The target was the IIA component of a lactose/cellobiose-specific phosphotransferase system (PTS) from Bacilli, part of the bacterial machinery for sugar uptake. The site was a mostly helical surface extending from its N-terminus.

Target sequence: MNQEQLEAVMGLIIHSGNAKSDAMEAITAAKEGNFEQADQQVKQAEEAIVEAHHAQTSMLTNEAQGNAAEITLLTIHSQDHLMTAIAFCDLTKEIIELHKRIASAIT

The binder was a 120-residue nanobody that started as: EVQLVESGGGVVQPGGSLRLSCAASGFAVGDAYMYWYRQAAGIERELIAAITIDGIRMYVDSVKGRFTISRDNSENTMYLQMNSLRAEDTGLYYCATNVKFPYGRGEEYWGQGTLVTVSS

Residues are numbered sequentially along each chain, without an antibody scheme. Every structure and binding outcome described here was computed, and none was measured.

In the starting model, binder Y33, Y35, A50, M58 and N98 covered a hydrophobic patch formed by target L6, M10, I13, I14 and L74. In the binder's framework, L47 lay against target L6 and E7, V60 met target Q3, and D61 hydrogen-bonded to the backbone of target M1. Each variant was compared with the best design up to that point, called the parent sequence. All mutations were in the binder.

The first variant combined A28T in CDR1 with I53R and R57T in CDR2, at positions with no steady target contact. It was predicted to perform on a par with the parent sequence and was set aside. The new side chains could not be placed reliably.

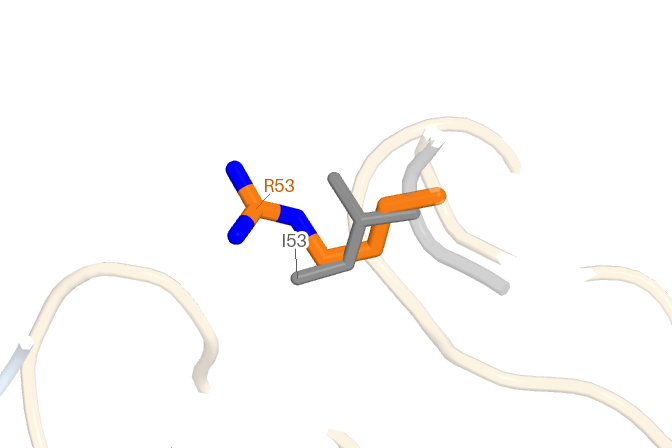
Close-up of I53R, with no target residue near enough to draw; in the close-ups, old side chains are gray, new ones orange and target residues blue. Here and below, any dashes link polar atoms that lie close in one sampled model; the text follows the consensus of the predictions, so the two can differ.

Next came M58L in CDR2 and E107K in CDR3. The methionine had rested on target L6, M10 and L74, while the glutamate had no regular partner. The variant tied on predicted affinity and was not kept. Its pose was uncertain, so whether leucine filled the methionine's place remained unknown.

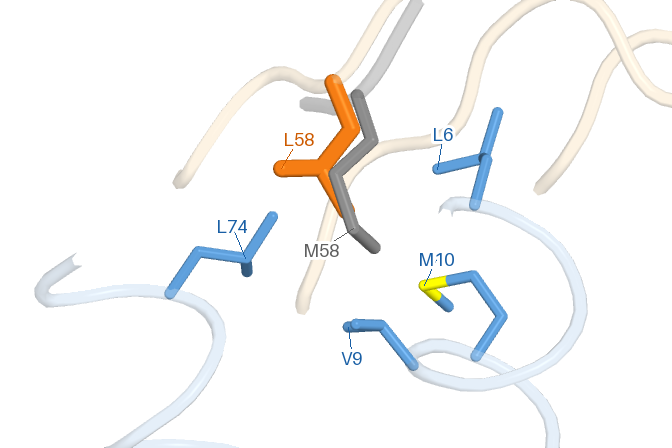
M58L with target L6, V9, M10 and L74.

M58I changed the same methionine, together with Y59I in CDR2 and R105L in CDR3. The tyrosine had grazed target M1 and L6, and the arginine target N18, D22, Q44 and A48. This variant was dropped, as it was predicted to bind worse. No dependable model emerged to explain why.

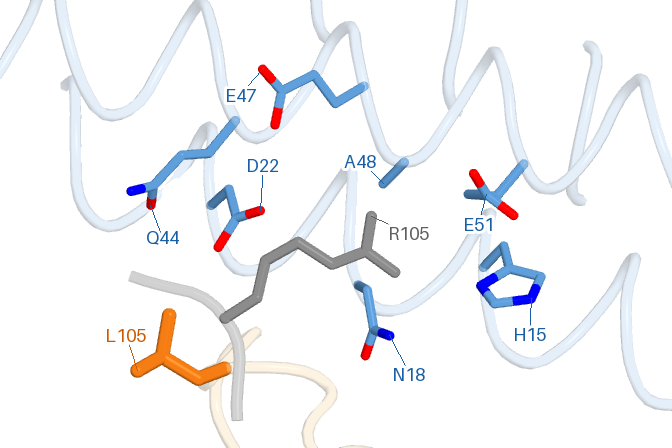
R105L laid onto the earlier design's pose, with target residues including N18, D22, Q44 and A48.

N98F and Y103H altered CDR3, where the asparagine had packed against target I14 and the tyrosine had brushed target E25. Computed binding stayed level, and the parent sequence stood. Binder F98 reached both I14 and N18 of the target, while H103 remained marginal, so the wider contact brought no evident benefit.

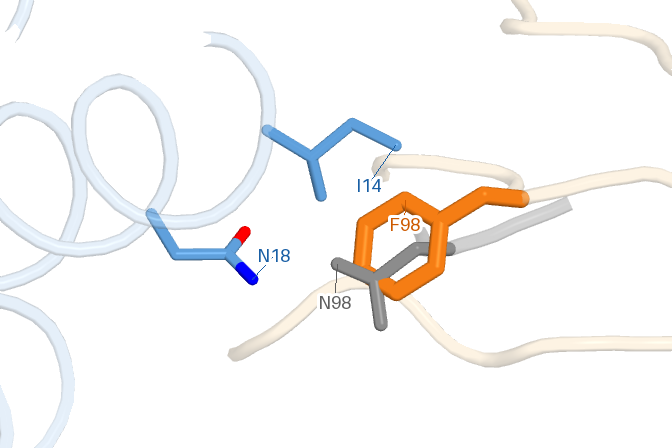
N98F beside target I14 and N18.

K100H and R105K replaced two basic CDR3 residues, the lysine just reaching target S21 and the arginine loosely engaged around target D22 and Q44. When introduced, they had no appreciable effect on predicted binding and were not retained. The complex was too uncertain for its contacts to be read.

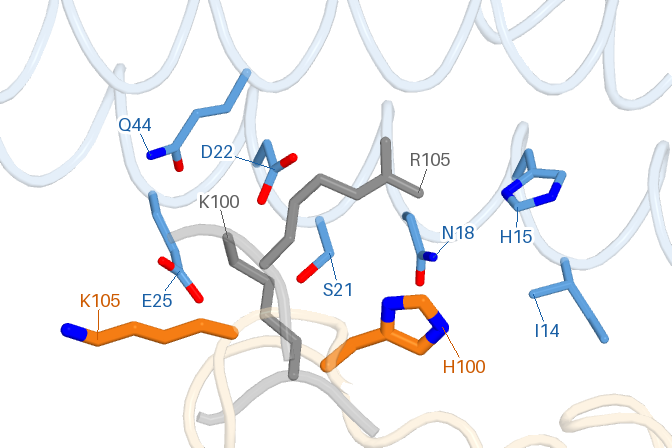
K100H and R105K laid onto the earlier design's pose, near target N18, S21, D22, E25 and Q44.

A28T was then paired with G104Q in CDR3. The alanine had no lasting contact, and the glycine had skimmed target D22 and E25. The prediction was that the pair left binding unchanged, so the starting design remained the parent sequence. The glutamine's placement was unresolved.

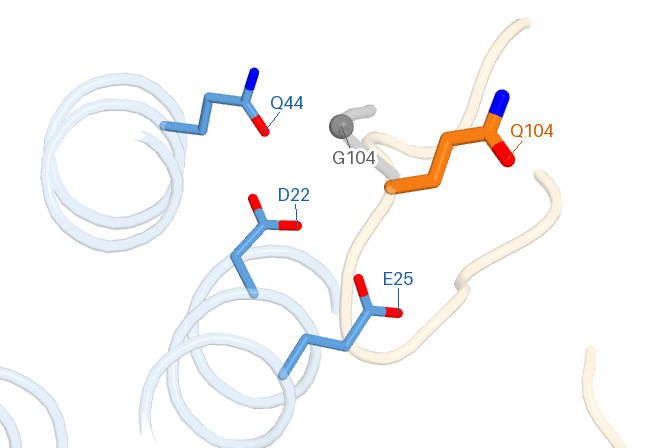
G104Q laid onto the earlier design's pose, with target D22, E25 and Q44.

P102R, R105P and G106A changed CDR3 together. The proline had lightly touched target E25, the arginine had only its glancing contacts, and the glycine had no steady ones. This form was predicted to perform far better and became the parent sequence.

Binder R102 only grazed target E25 and T28, and P105 target Q44, but A106 packed against target N18. The unchanged binder Y103 gained a backbone hydrogen bond to target E25 and contact with target Q41, while binder Y33 lost target I13. Proline restricts a backbone and glycine frees it, so moving one and removing the other may have settled the loop into a better-fitting shape. No single mutation could be credited.

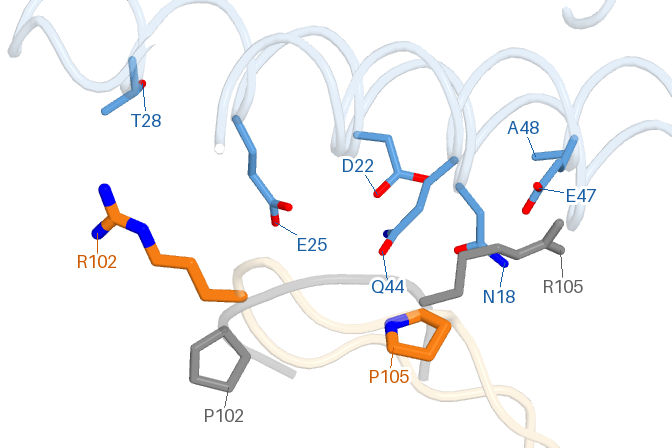
R105P and P102R with target residues including N18, E25, T28 and Q44.

K100G and Y103F were made in this new background. Here the lysine lay against target S21 and D22 and formed salt bridges with D22 and E25, while the tyrosine, besides its backbone bond, packed against target E25, Q37 and Q41. The variant lost heavily on predicted affinity and had no trustworthy pose. Glycine cannot form those salt bridges, a plausible cause, although the missing tyrosine hydroxyl may also have mattered.

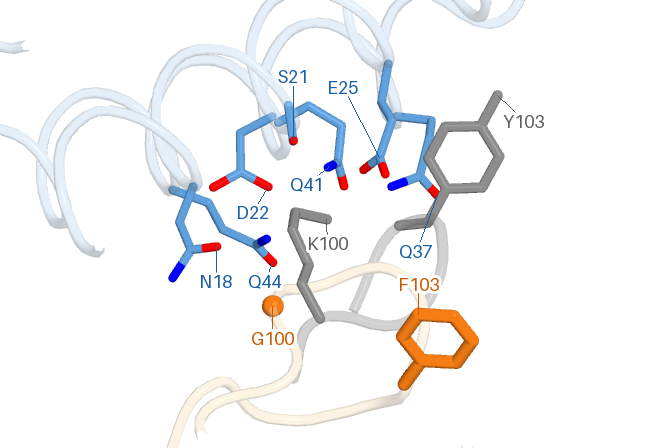
Y103F and K100G laid onto the earlier design's pose, near target S21, D22, E25, Q37 and Q41.

K100R replaced the same lysine, and N98V an asparagine that touched target I14 and now hydrogen-bonded to target N18. The variant was dropped for much worse predicted binding. Arginine kept both salt bridges and valine still met target I14, but the hydrogen bond disappeared, as did the packing of binder A106 on target N18. Binder Y33 regained target I13. Keeping the charge was evidently insufficient, perhaps because the fit around target N18 had changed, with arginine now against it.

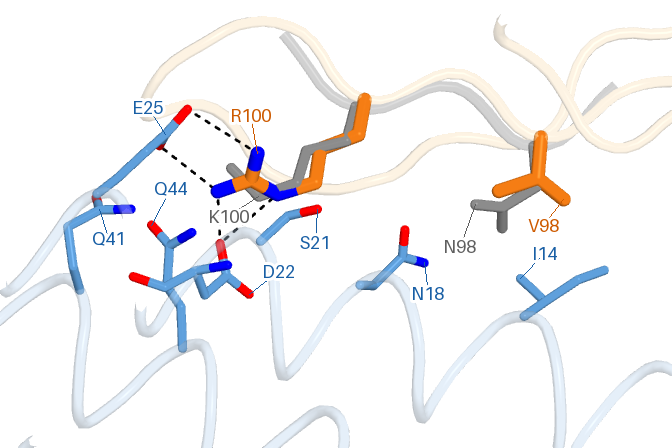
K100R and N98V with target residues including I14, N18, D22 and E25.

Y33W, A50G and Y103S spanned all three CDRs. The old residues had contacted target I14, target M10, and target E25, Q37 and Q41, respectively. Modelled binding dropped sharply. Tryptophan spread across target M10, I13 and I14, but glycine scarcely reached M10, and serine kept only the backbone bond to target E25. The packing lost with the smaller residues may have outweighed anything the larger ring added.

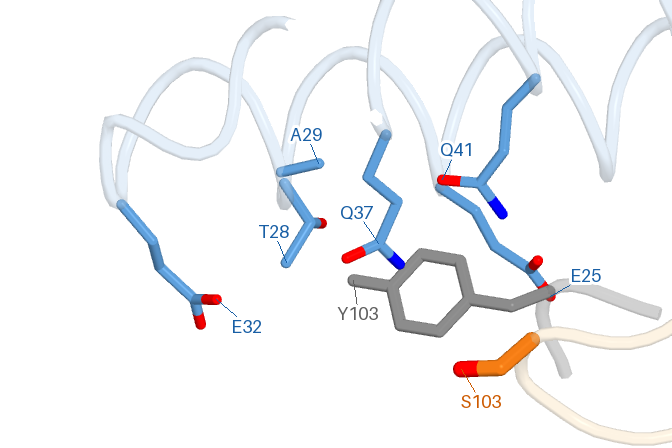
Y103S with target residues including E25, Q37 and Q41.

A32G in CDR1 and I53R in CDR2 replaced residues lacking any stable contact. When introduced, they improved predicted binding, and this variant became the parent sequence. Binder G32 still had no partner, whereas R53 hydrogen-bonded to target S21 and the backbone of target G17. Arginine's reach and hydrogen-bond donors probably explained the gain, though A32G was not tested separately. I53R had brought no gain in the first variant, so its value may have depended on the remodelled CDR3 or on the accompanying mutations.

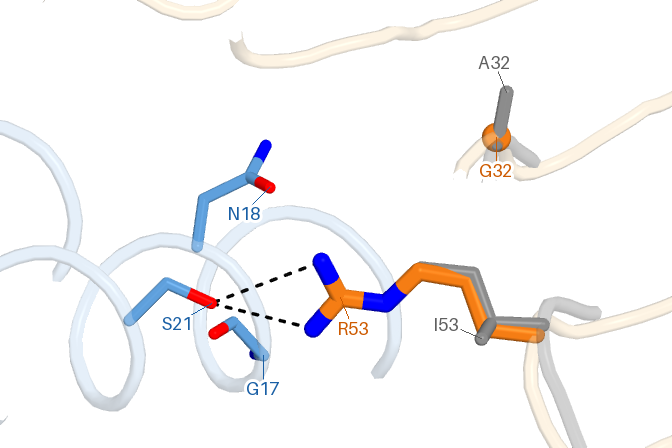
I53R and A32G with target G17, N18 and S21.

R102Y, G104P and P105A returned to CDR3. The arginine now rested on target E25, the glycine made a backbone hydrogen bond to target Q44, and the proline brushed that same glutamine. The prediction was that these mutations greatly weakened binding, and no reliable pose was found. Proline lacks a backbone NH and cannot adopt many of glycine's conformations, so the loop may have lost its shape.

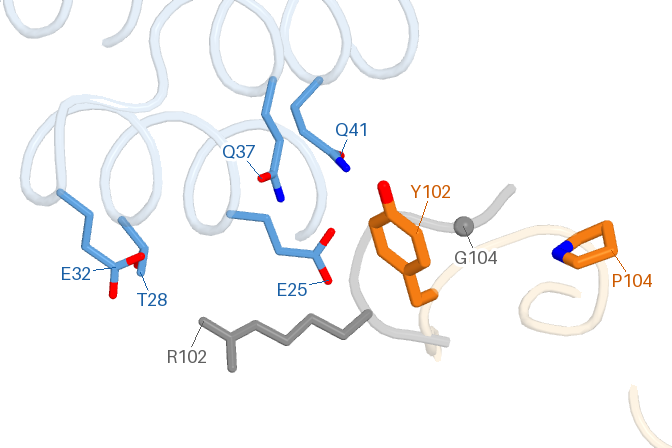
R102Y and G104P with target E25, T28, E32, Q37 and Q41.

Y59V, Y103N and A106L replaced a light contact with target M1 and L6, the ring against target E25, Q37 and Q41, and the methyl group on target N18. This form was predicted to perform far worse. Binder N103 kept the backbone bond and hydrogen-bonded to target Q41 but lacked the ring's packing, and L106 met target I14 instead of N18. Despite some added packing elsewhere, binder N98 lost its bond to target N18, and binder R53 its bond to target G17. The bulkier leucine may have displaced its neighbors.

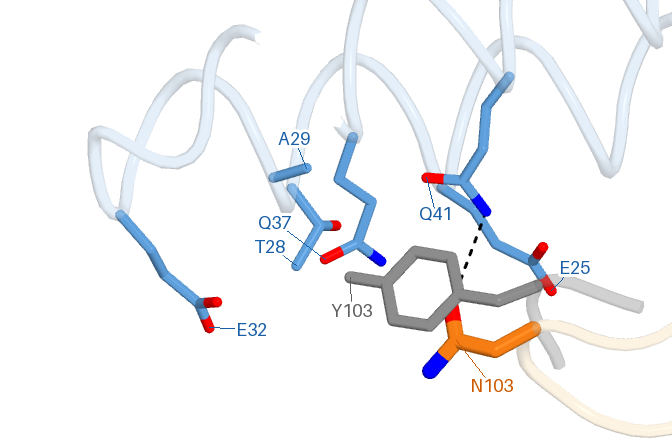
Y103N with target residues including E25, Q37 and Q41.

R57I in CDR2 and E108N in CDR3 removed two charges that had no consistent target partner. The variant tied on predicted affinity and was not carried forward. Neither new residue engaged the target, which likely explained the tie, although binder V60 lost contact with target Q3.

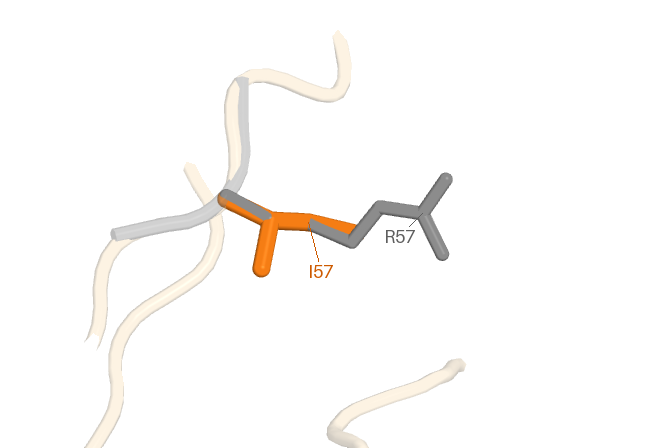
R57I, with no target residue close enough to be drawn.

Y33I and Y103L substituted aliphatic side chains for the rings on target I14 and on target E25, Q37 and Q41. The variant was dropped, with far worse computed binding. Binder I33 reached target M10 and I14, but L103 held only the backbone bond. Binder R102 also slipped from target E25, and R53 lost its bond to target G17. Hydrophobicity alone seemed a poor substitute for tyrosine's broad, flat ring and polar tip.

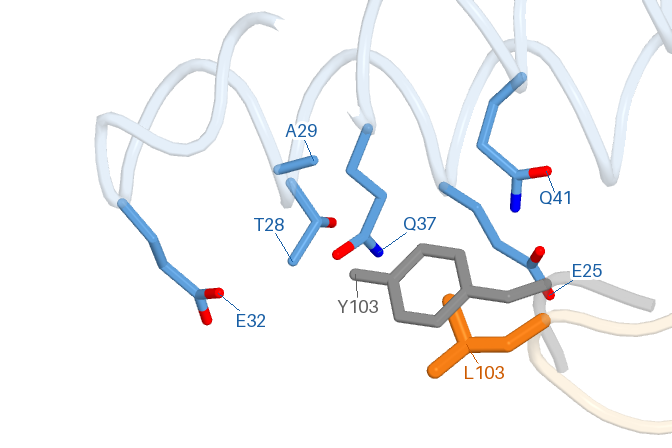
Y103L with target residues including E25, Q37 and Q41.

R57I was also combined with M58A. The arginine had no steady contact, whereas the methionine now touched target M1, L6, M10, I13 and L74. Predicted binding stayed level, and the parent sequence was retained. Alanine only skimmed the patch, and binder T52, I56 and V60 lost their packing on target I13, H77 and L6, respectively, while V60 gained target N2. The contacts did not explain this tolerance, a reminder that a well-packed residue need not be essential.

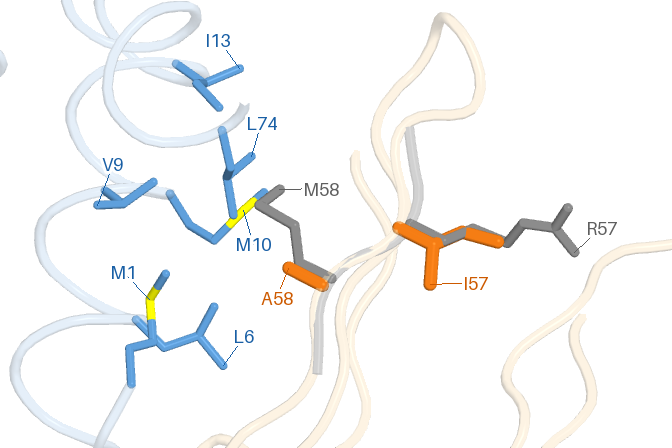
M58A and R57I with target M1, L6, V9, M10, I13 and L74.

Y33D, R102P and Y103G changed the tyrosine on target I14 and two CDR3 residues lying against target E25. When introduced, they severely impaired modelled binding. Aspartate still touched target I14, proline hardly reached target E25, and glycine retained just the backbone bond. Binder R53 traded its bond to target G17 for one to N18. Lost CDR3 packing and a charge beside a hydrophobic patch were both plausible costs.

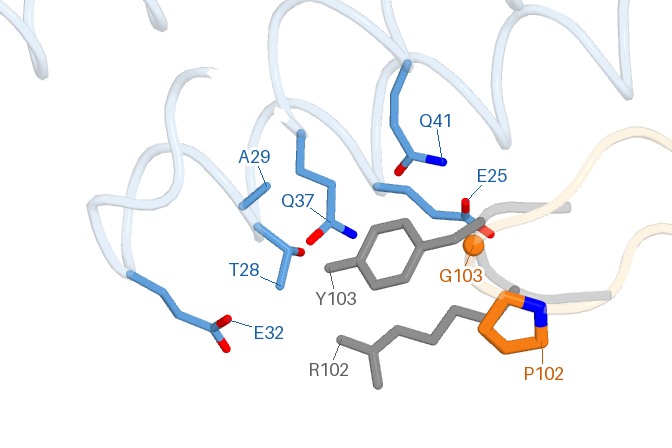
Y103G and R102P with target residues including E25, T28, Q37 and Q41.

Y59K, N98V and K100Q replaced the tyrosine near target M1 and L6, the asparagine bonded to target N18, and the lysine paired with target D22 and E25. The prediction was that they weakened binding greatly. The pose was unreliable, but valine's side chain cannot hydrogen-bond and glutamine cannot form salt bridges, so lost polar contacts were a reasonable explanation.

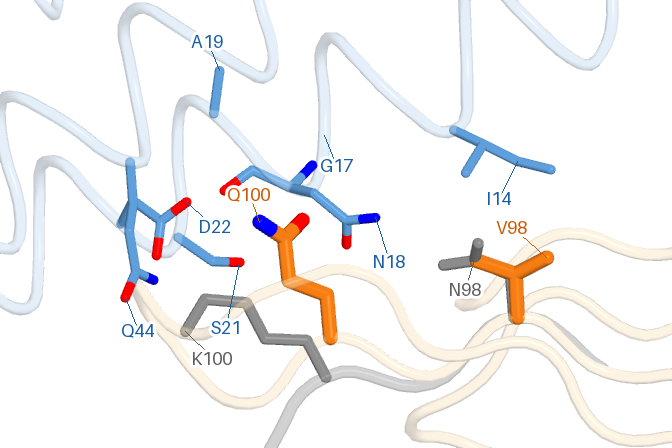
K100Q and N98V laid onto the earlier design's pose, near target I14, N18, S21 and D22.

The best design overall carried A32G, I53R, P102R, R105P and G106A. It was predicted to bind far better than the starting design, with a confidently modelled interface.

Its sequence: EVQLVESGGGVVQPGGSLRLSCAASGFAVGDGYMYWYRQAAGIERELIAAITRDGIRMYVDSVKGRFTISRDNSENTMYLQMNSLRAEDTGLYYCATNVKFRYGPAEEYWGQGTLVTVSS

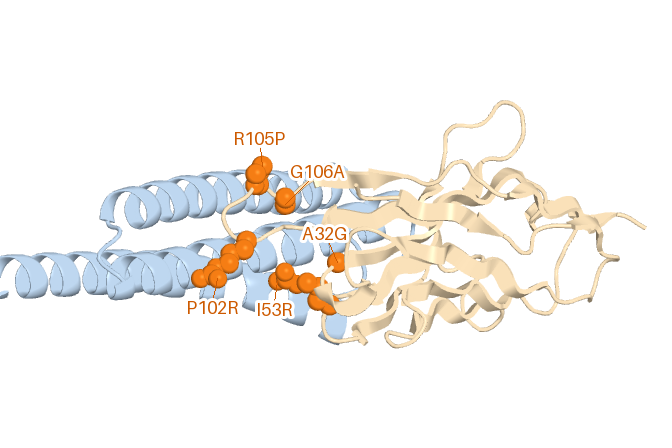
The whole final complex, with the target pale blue, the binder pale orange and the side chains that differ from the start as orange spheres.

Taken together, the predictions favored a binder that covered the hydrophobic patch around target L6, M10, I13 and I14 while also holding the polar surface beside it. Binder Y33, Y35, L47, A50, T52 and M58 supplied the cover, although position 58 tolerated alanine, and D61 held the target's N-terminus. On the polar side, the favored binder had lysine at 100 for target D22 and E25, asparagine at 98 and a small alanine at 106 for target N18, and arginine at 53 for target G17 and S21. It laid tyrosine 103 against target E25, Q37 and Q41, within a loop containing R102, G104 and P105.

Once that loop was in place, the predictions strongly disfavored every variant that replaced binder Y33, N98, K100 or Y103, even conservatively, or that put proline at 102 or 104. Those mutations always came in combinations, so their individual costs remained uncertain, but they were the changes to avoid against this target.